# A nanobody against a Bacteroidota acylphosphatase

The target is an acylphosphatase from Bacteroidota, or possibly one domain of it: MKTVRLIIKGKVQGVFYRATAKDVADLTGVKGWVKNLPDNNVEITATATEETLQKFINWCKQGPPKARVDDVIVEELDLEEFNGFRIIR

The starting binder is a nanobody (VHH): EVQLVESGGGLVQAGGSLRLFCAASGFTVSDYPIAWLRQAPGKRREWVALILFADNTMYADSVKDRFTISRDNAKNTVSLQMNSLKPEDTAIYFCARLQYGGGLLWGQGTQVTVSS

Modelled complex:
């Protein structure tokens, strides 16, 4: 189990990015949260097995069809446990 | 109006193969993540495979390297190729569309029975 912070850069707000991230996370067992940042990027904190996190990060690089993902910055954090995956406003 | 219909289930001997199909109507399969789940008798429904945009795929550990999910945009279908089947794979298999923030939209399911 590992925890990562992801910064999703690009045209990623207003395109169902957060909602789709929650659906993927809930289905596959990724815990954490997602929020919109003031700079129009999206931030995710995610906890899962290393294999699951890598696949989730691969999805984050693509995003939903209307998103344009320019970059995903990954930072490993100290392990943190979460109850499910939430969208934070 | 929006509908998912599974097909291709049946009886197969252990070690055999089977291909399931999920036909979508009312939406385009490439616009949503599509999943296969299964429910064995007396057990909770479990996730099996997920196909994302640009055909990025994820699999449950129990089926990794044996099952392959794929999408046919021309036919508006998603399929699940199941190889090296085991009696433990016996279940009702459902395809589902992830809804943006609203959980899953389910098909009716197709029975797969793997005999020893």
């Amino acid at each position: 189990m590992k925890t990562v912070r992801l910064i999703i850069k690009g045209k990623v707000q207003g395109v169902f990015y957060r909602a789709t991230a929650k659906d993927v996370a809930d289905l596959t067992g990724v815990k954490g949260w997602v929020k919109n940042l003031p700079d129009n990027n999206v931030e995710i904190t995610a906890t899962a097995t290393e294999e699951t996190l890598q696949k989730f990060i691969n999805w984050c690089k693509q995003g939903p069809p209307k998103a344009r993902v320019d970059d995903v910055i990954v930072e490993e954090l100290d392990l943190e446990e979460f109850n499910g995956f939430r969208i934070i406003r | 109006e929006v509908q998912l219909v599974e097909s291709g289930g049946g009886l197969v001997q252990a070690g055999g193969s089977l291909r399931l199909f999920c036909a979508a109507s009312g939406f385009t399969v490439s616009d949503y993540p599509i999943a296969w789940l299964r429910q064995a008798p007396g057990k909770r429904r479990e996730w099996v495979a997920l196909i994302l945009f640009a055909d990025n795929t994820m699999y449950a550990d129990s089926v990794k390297d044996r099952f392959t999910i794929s999408r046919d945009n021309a036919k508006n279908t998603v399929s699940l190729q199941m190889n090296s089947l085991k009696p433990e794979d016996t279940a009702i298999y459902f395809c589902a569309r992830l809804q943006y923030g609203g959980g899953l939209l389910w098909g009716q399911g197709t029975q797969v029975t793997v005999s020893s």

Residues are numbered sequentially along each chain, without an antibody numbering scheme. Every structure and binding outcome here is a computed prediction, and none comes from an experiment.

The site spans two helical stretches of the target, Ala19 to Thr28 and Glu51 to Gln62, with neighbouring loops that carry Phe16, Gly63, Pro64 and Pro65. The binder's CDR3 lies along the first stretch, and its CDR2 reaches the second and the prolines. Each variant is made from, and compared with, the baseline, meaning the best design so far.

## Around the Asp23 helix

The first variant has phenylalanine in place of Leu50 (CDR2) and lysine in place of Tyr100 (CDR3). Predicted binding goes down. In the baseline, Leu50 rests against target Leu27, while Tyr100 lies on target Phe16 and Thr20 and forms a backbone hydrogen bond with target Asp23. The variant cannot be placed reliably on the target. Crowding at position 50 or lost aromatic packing at 100 could be responsible, but the two cannot be separated.

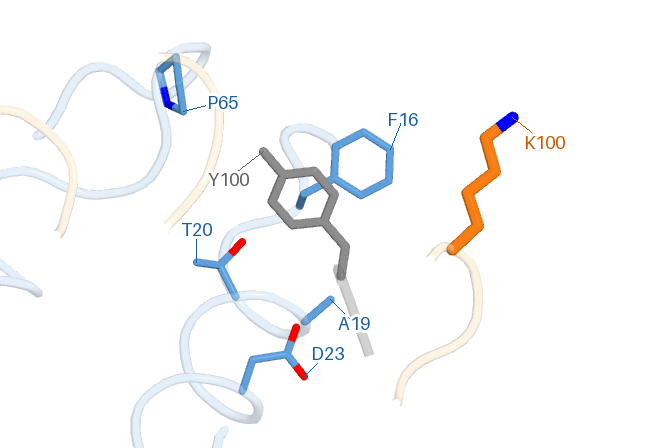
Lysine in place of Tyr100, overlaid on the earlier pose near target Phe16, Thr20 and Asp23, with the old side chain gray, the new one orange and target residues blue. Throughout, dashed lines are the polar contacts of just the one model drawn; the text goes by what most predictions agree on, which may be fewer bonds.

With valine in place of Ala35 (CDR1), the verdict is an equivalent binder in prediction. Alanine only grazes target Leu27, and the larger valine settles against it. Binder Gly101 loses its backbone hydrogen bond to target Asp23, however, which may offset the gain.

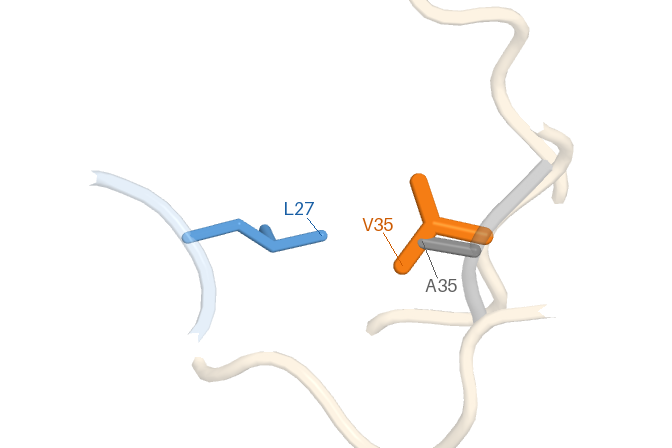
Valine in place of Ala35, beside target Leu27.

The variant with asparagine in place of Gly103 (CDR3) is predicted to bind much like the baseline. Glycine brushes target Asp23, while asparagine finds no lasting partner. Binder Phe53 gains contact with target Gln62, and the Gly101 bond is again lost. Neither mutation at 35 nor at 103 is kept.

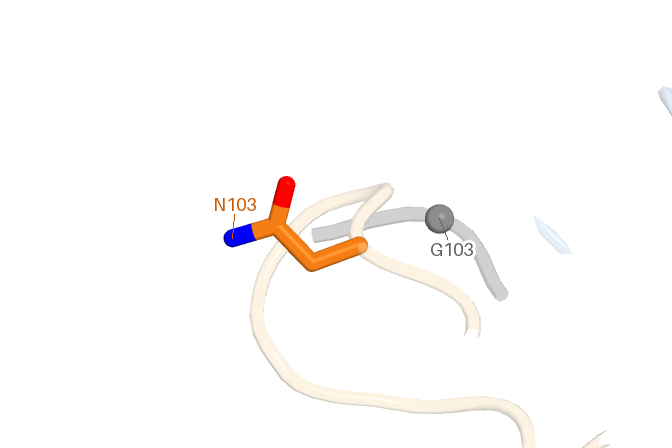
Asparagine in place of Gly103, with the old binder overlaid on the new pose and no target residue near enough to draw.

## CDR2 and the core of the interface

For asparagine in place of Phe53 together with aspartate in place of Thr57, both in CDR2, the prediction in a word is better. Phe53 lies over target Gly63, Pro64 and Pro65, whereas Asn53 sits against target Gln62 and hydrogen-bonds to it. Thr57 hardly reaches target Lys55, but Asp57 makes a backbone hydrogen bond with it and brings a complementary charge nearby. These polar gains apparently outweigh the lost packing and the loss of the Gly101 bond. This comparison cannot divide the credit, and both mutations enter the baseline.

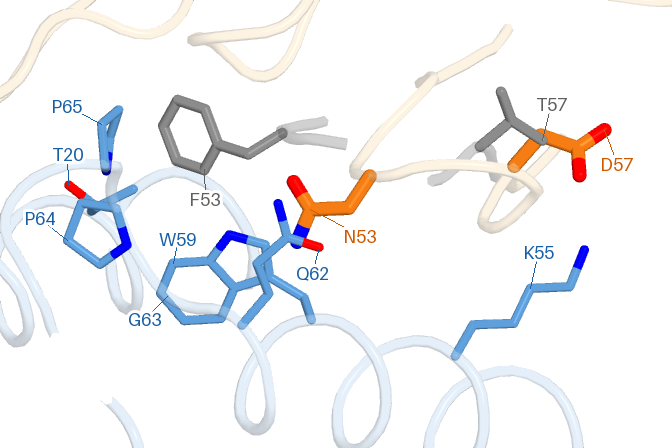
Asparagine in place of Phe53 and aspartate in place of Thr57, near target Lys55, Gln62 and Pro65.

With alanine in place of Pro33 (CDR1), the target is engaged about as well as before in the model. Proline's faint contact with target Trp59 disappears, suggesting that it contributes little in this pose. Pro33 stays.

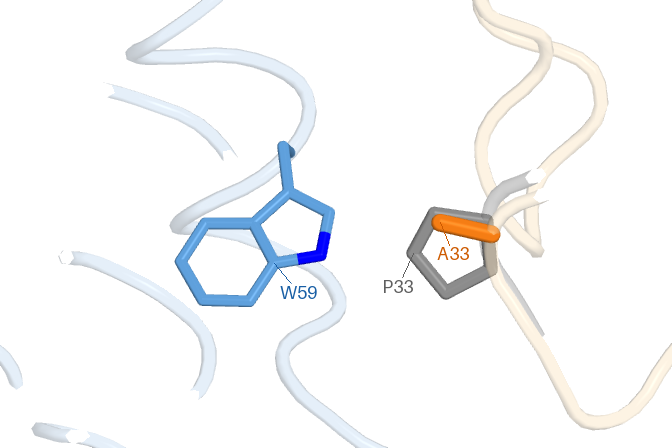
Alanine in place of Pro33, near target Trp59.

With arginine in place of Leu98 (CDR3), predicted affinity falls. Leucine nestles against target Asp23, Val24 and Leu27, and with arginine no dependable pose emerges. The aspartate might seem to invite a positive charge, but its neighbours are hydrophobic, and burying a long charged side chain among them is probably costly.

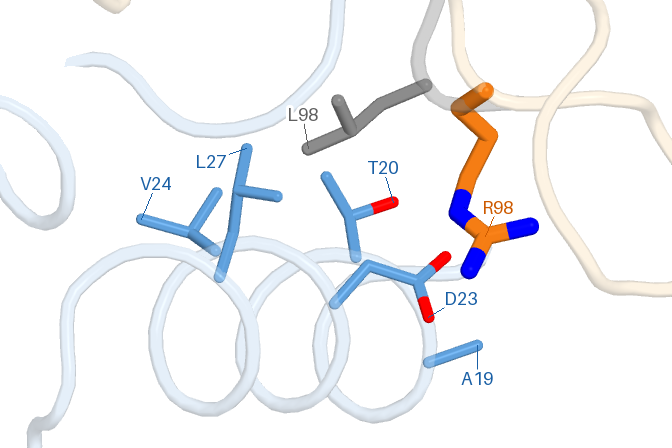
Arginine in place of Leu98, overlaid on the earlier pose beside target Asp23, Val24 and Leu27.

Phenylalanine in place of Gln99 (CDR3) moves predicted binding upward. Glutamine only skims target Asp23. Phenylalanine contacts target Thr20, Asp23, Val24 and Trp59, and its backbone hydrogen-bonds to Asp23. The ring seems to fill a largely nonpolar space between the helices. Binder Tyr32 also gains target Pro65, although binder Trp47 leaves target Thr28 and Tyr100 leaves target Phe16. Phe99 is carried forward.

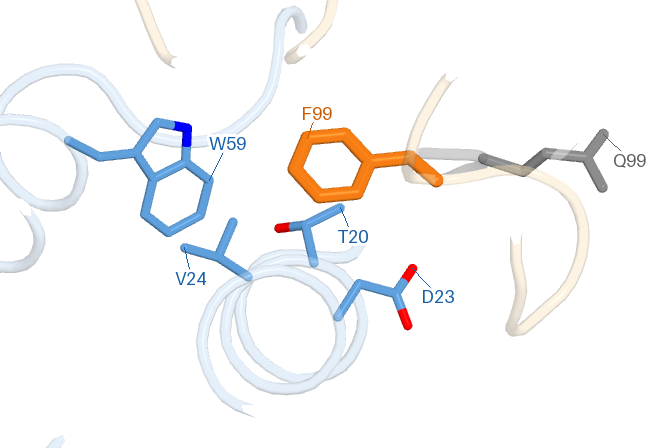
Phenylalanine in place of Gln99, among target Thr20, Asp23, Val24 and Trp59.

## The rim of the site

Serine in place of Asp31 (CDR1) is judged an impaired binder in prediction. Either residue merely grazes target Pro65. The losses lie elsewhere: binder Asn53 gives up its hydrogen bond to target Gln62, and binder Asn56 no longer rests on target Lys55. Any effect therefore looks indirect.

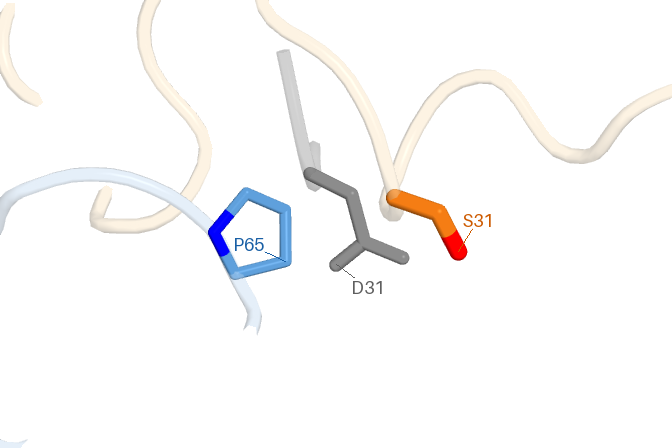
Serine in place of Asp31, near target Pro65.

The variant with arginine in place of Tyr100 is essentially no different from the baseline in predicted binding. Tyrosine by now has no persistent target contact. Arginine reaches target Phe16, but binder Phe99 slips off target Thr20, so the changes may cancel. The baseline keeps tyrosine.

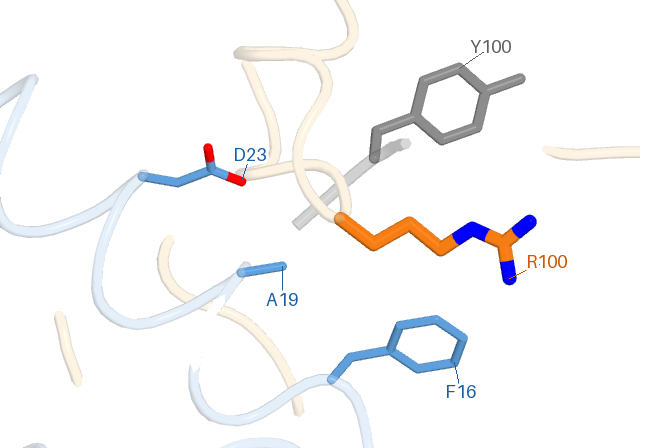
Arginine in place of Tyr100, with the old binder overlaid on the new pose, near target Phe16, Ala19 and Asp23.

Glutamate in place of Ala54 (CDR2) can be summed up as better in the prediction, and it joins the baseline. Neither residue holds a steady contact with the target, so the contacts do not explain the gain.

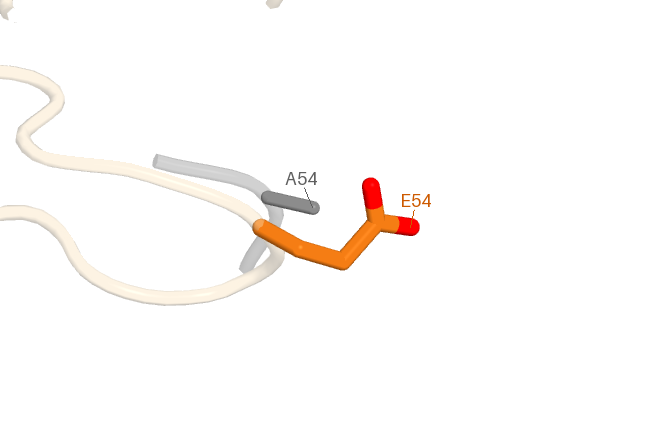
Glutamate in place of Ala54, with no target residue close enough to show.

With serine in place of Asp31 again, now alongside Glu54, the target is predicted to be engaged about as well as by the baseline. Aspartate here rests on target Pro65 and serine scarcely touches it, but the CDR2 contacts survive. The same mutation can thus fare differently in different backgrounds. Asp31 remains.

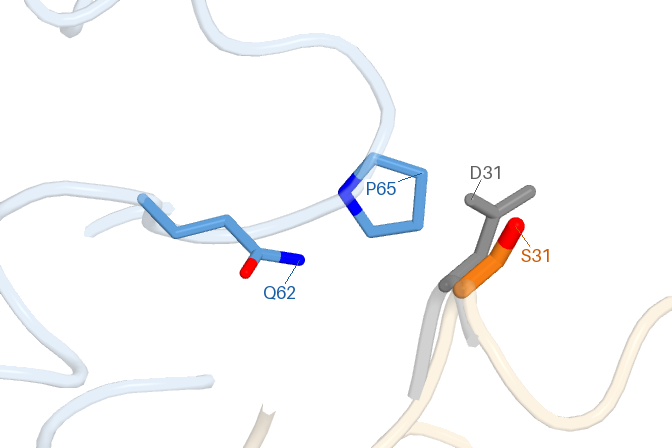
Serine in place of Asp31, near target Gln62 and Pro65.

## Either side of Trp59

With proline in place of Asn53 and glutamate in place of Asp57, predicted affinity falls sharply. Asn53 in this baseline hydrogen-bonds to target Gln62 and to the backbone of target Asn58. Proline still lies against target Trp59 and Gln62 but makes neither bond, and binder Leu52 loses target Lys55. Glu57 preserves the backbone bond to Lys55. Suspicion falls on the proline, though it is not tested alone.

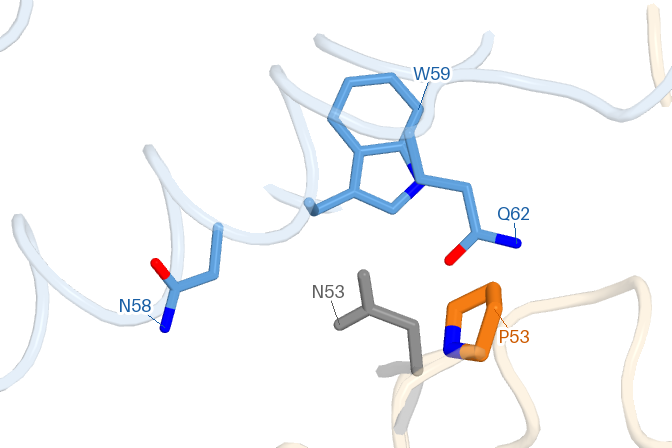
Proline in place of Asn53, beside target Asn58, Trp59 and Gln62.

Phenylalanine in place of Asn53, restoring the starting residue, sends predicted binding steeply downward. The ring keeps contact with target Trp59 and Gln62, but the hydrogen bonds vanish and Leu52 again parts from target Lys55. This single mutation shows that Asn53 matters in this background, most likely because its amide can both donate and accept hydrogen bonds.

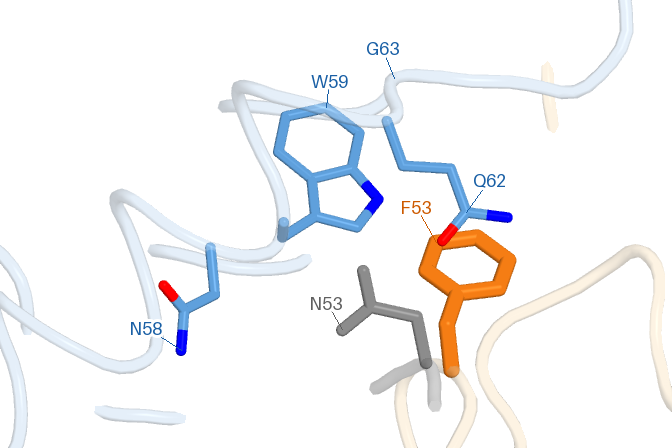
Phenylalanine in place of Asn53, beside target Asn58, Trp59 and Gln62.

For methionine in place of Tyr32 (CDR1), the computed verdict is an equivalent binder. The flexible side chain keeps target Pro65 and adds target Thr20. Elsewhere, binder Gly102 gains a backbone bond to target Asp23, Leu52 trades target Val24 for Thr28, and Trp47 loses target Leu27. The exchanges seem to balance, and Tyr32 stays.

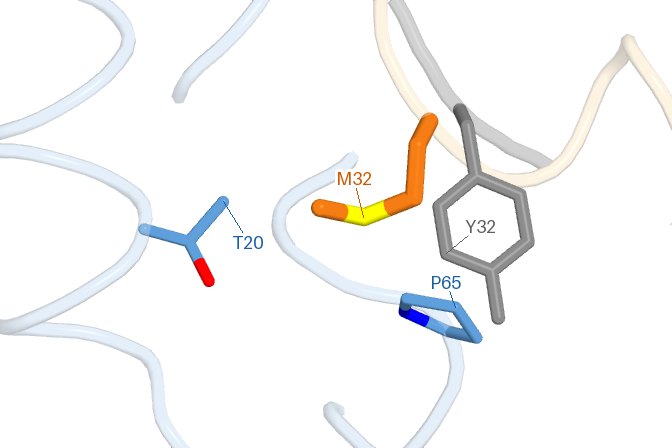
Methionine in place of Tyr32, near target Thr20 and Pro65.

The variant with asparagine in place of Phe99 is a weaker predicted binder than the baseline. Asparagine only brushes target Thr20 and Asp23, abandoning Val24 and Trp59. Binder Tyr100 picks up target Thr20 and Pro64, but this apparently cannot replace the ring, and Tyr32 and Leu52 also lose contacts.

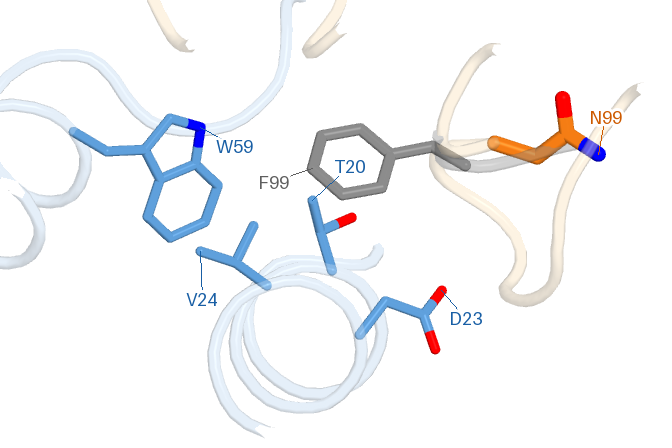
Asparagine in place of Phe99, near target Thr20, Asp23, Val24 and Trp59.

For glutamine in place of Phe99, the predicted result is worse. Of the ring's partners it retains only a light touch on target Asp23, and binder Asn53 loses its bond to target Asn58. Both amides fall short, which suggests that extra length cannot stand in for a broad hydrophobic surface.

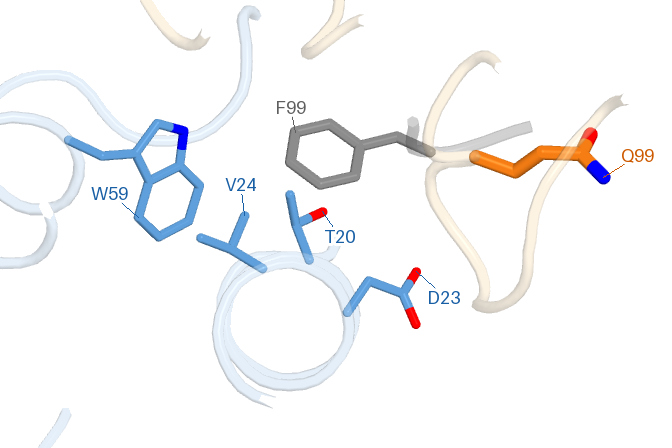
Glutamine in place of Phe99, near target Thr20, Asp23, Val24 and Trp59.

With tryptophan in place of Asn53, the modelled binder engages the target far less well. The large ring spreads over target Trp59, Gly63, Pro64 and Pro65, yet the hydrogen bonds to target Asn58 and Gln62 are gone, and Leu52 loses target Val24 and Lys55. Position 53 appears to need a well-placed polar group more than extra surface.

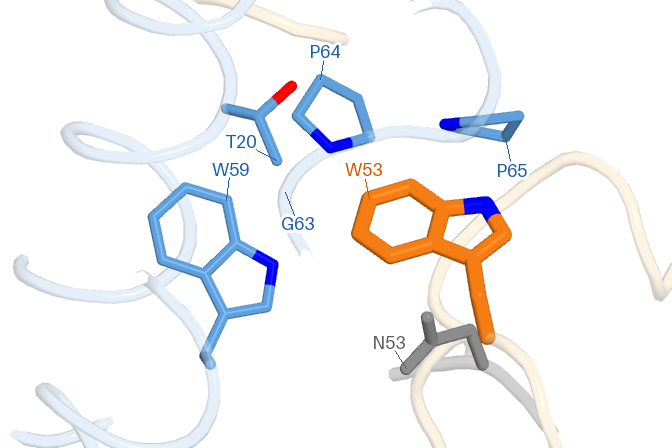
Tryptophan in place of Asn53, with the old binder overlaid on the new pose, near target Trp59, Gly63, Pro64 and Pro65.

With glutamine in place of Leu52 (CDR2), expected affinity drops a long way. Leucine fits against target Val24, Lys55 and Trp59. Glutamine keeps only Trp59, hydrogen-bonding to it, and the pose shifts. Binder Asn53 and Asn56 lose their bonds to the target backbone, and binder Asp61 comes near the like-charged target Glu51. Leucine probably acts as a hydrophobic anchor that positions the loop.

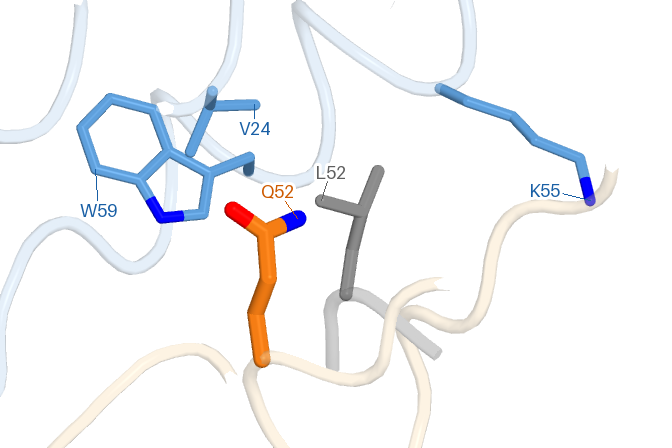
Glutamine in place of Leu52, near target Val24, Lys55 and Trp59.

## CDR3 from Phe16 to Leu27

Arginine in place of Tyr100, phenylalanine in place of Gly102 and glutamate in place of Leu104 together move predicted binding strongly upward. None of the old residues has a steady target contact. Arg100 lies on target Phe16 and makes a backbone hydrogen bond with target Thr20. Phe102 covers target Leu27 and makes a backbone bond with target Asp23, while Glu104 finds no lasting partner. In CDR1, Ser30 gains a backbone bond to target Gln62, and Pro33 settles on target Val24 and Trp59. Arginine alone made little difference in an earlier background, so the gain can be credited only to the set. All three are kept.

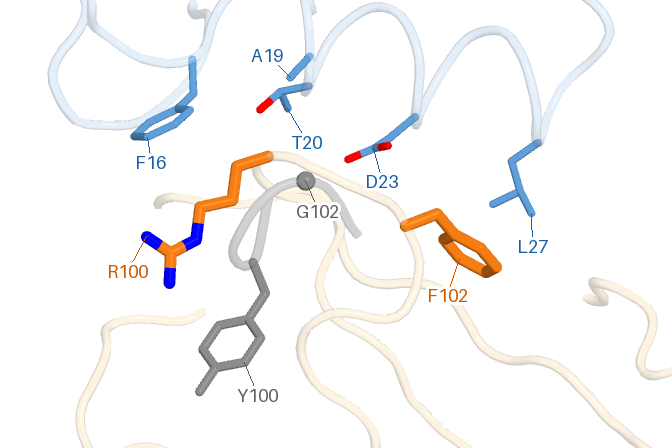
Arginine in place of Tyr100 and phenylalanine in place of Gly102, with the old binder overlaid on the new pose, near target Phe16, Thr20, Asp23 and Leu27.

## The whole interface

That variant is the best design overall, with a confidently modelled interface and far better predicted binding than the start. It carries Asn53, Glu54, Asp57, Phe99, Arg100, Phe102 and Glu104.

The final sequence: EVQLVESGGGLVQAGGSLRLFCAASGFTVSDYPIAWLRQAPGKRREWVALILNEDNDMYADSVKDRFTISRDNAKNTVSLQMNSLKPEDTAIYFCARLFRGFGELWGQGTQVTVSS

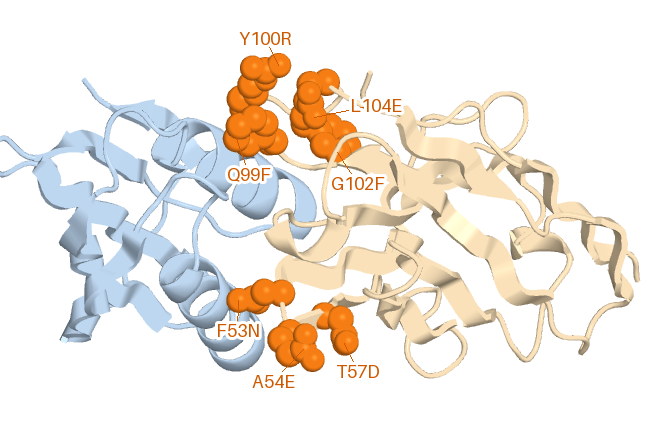
The final complex, with the target pale blue, the binder pale orange and side chains that differ from the start as orange spheres.

The predictions favor a hydrophobic centre over target Val24, Leu27 and Trp59, with leucines at binder positions 52 and 98. They also favor phenylalanine at 99, although in the final pose its ring contacts target Phe16 and Pro64. Beside this centre, they favor asparagine at 53, bonding to target Asn58 and Gln62.

The best model also has binder Asn56 and Asp57 bonding to target Lys55, the CDR3 backbone bonding to target Thr20 and Asp23, and Arg100 and Phe102 covering target Phe16 and Leu27. Their individual contributions are unresolved, and the benefit of Glu54 is unexplained.

The changes to avoid, on these predictions, are glutamine at 52, arginine at 98, an amide side chain at 99 and a ring at 53. Extra contact at binder positions 32 or 35 brings no clear gain by itself.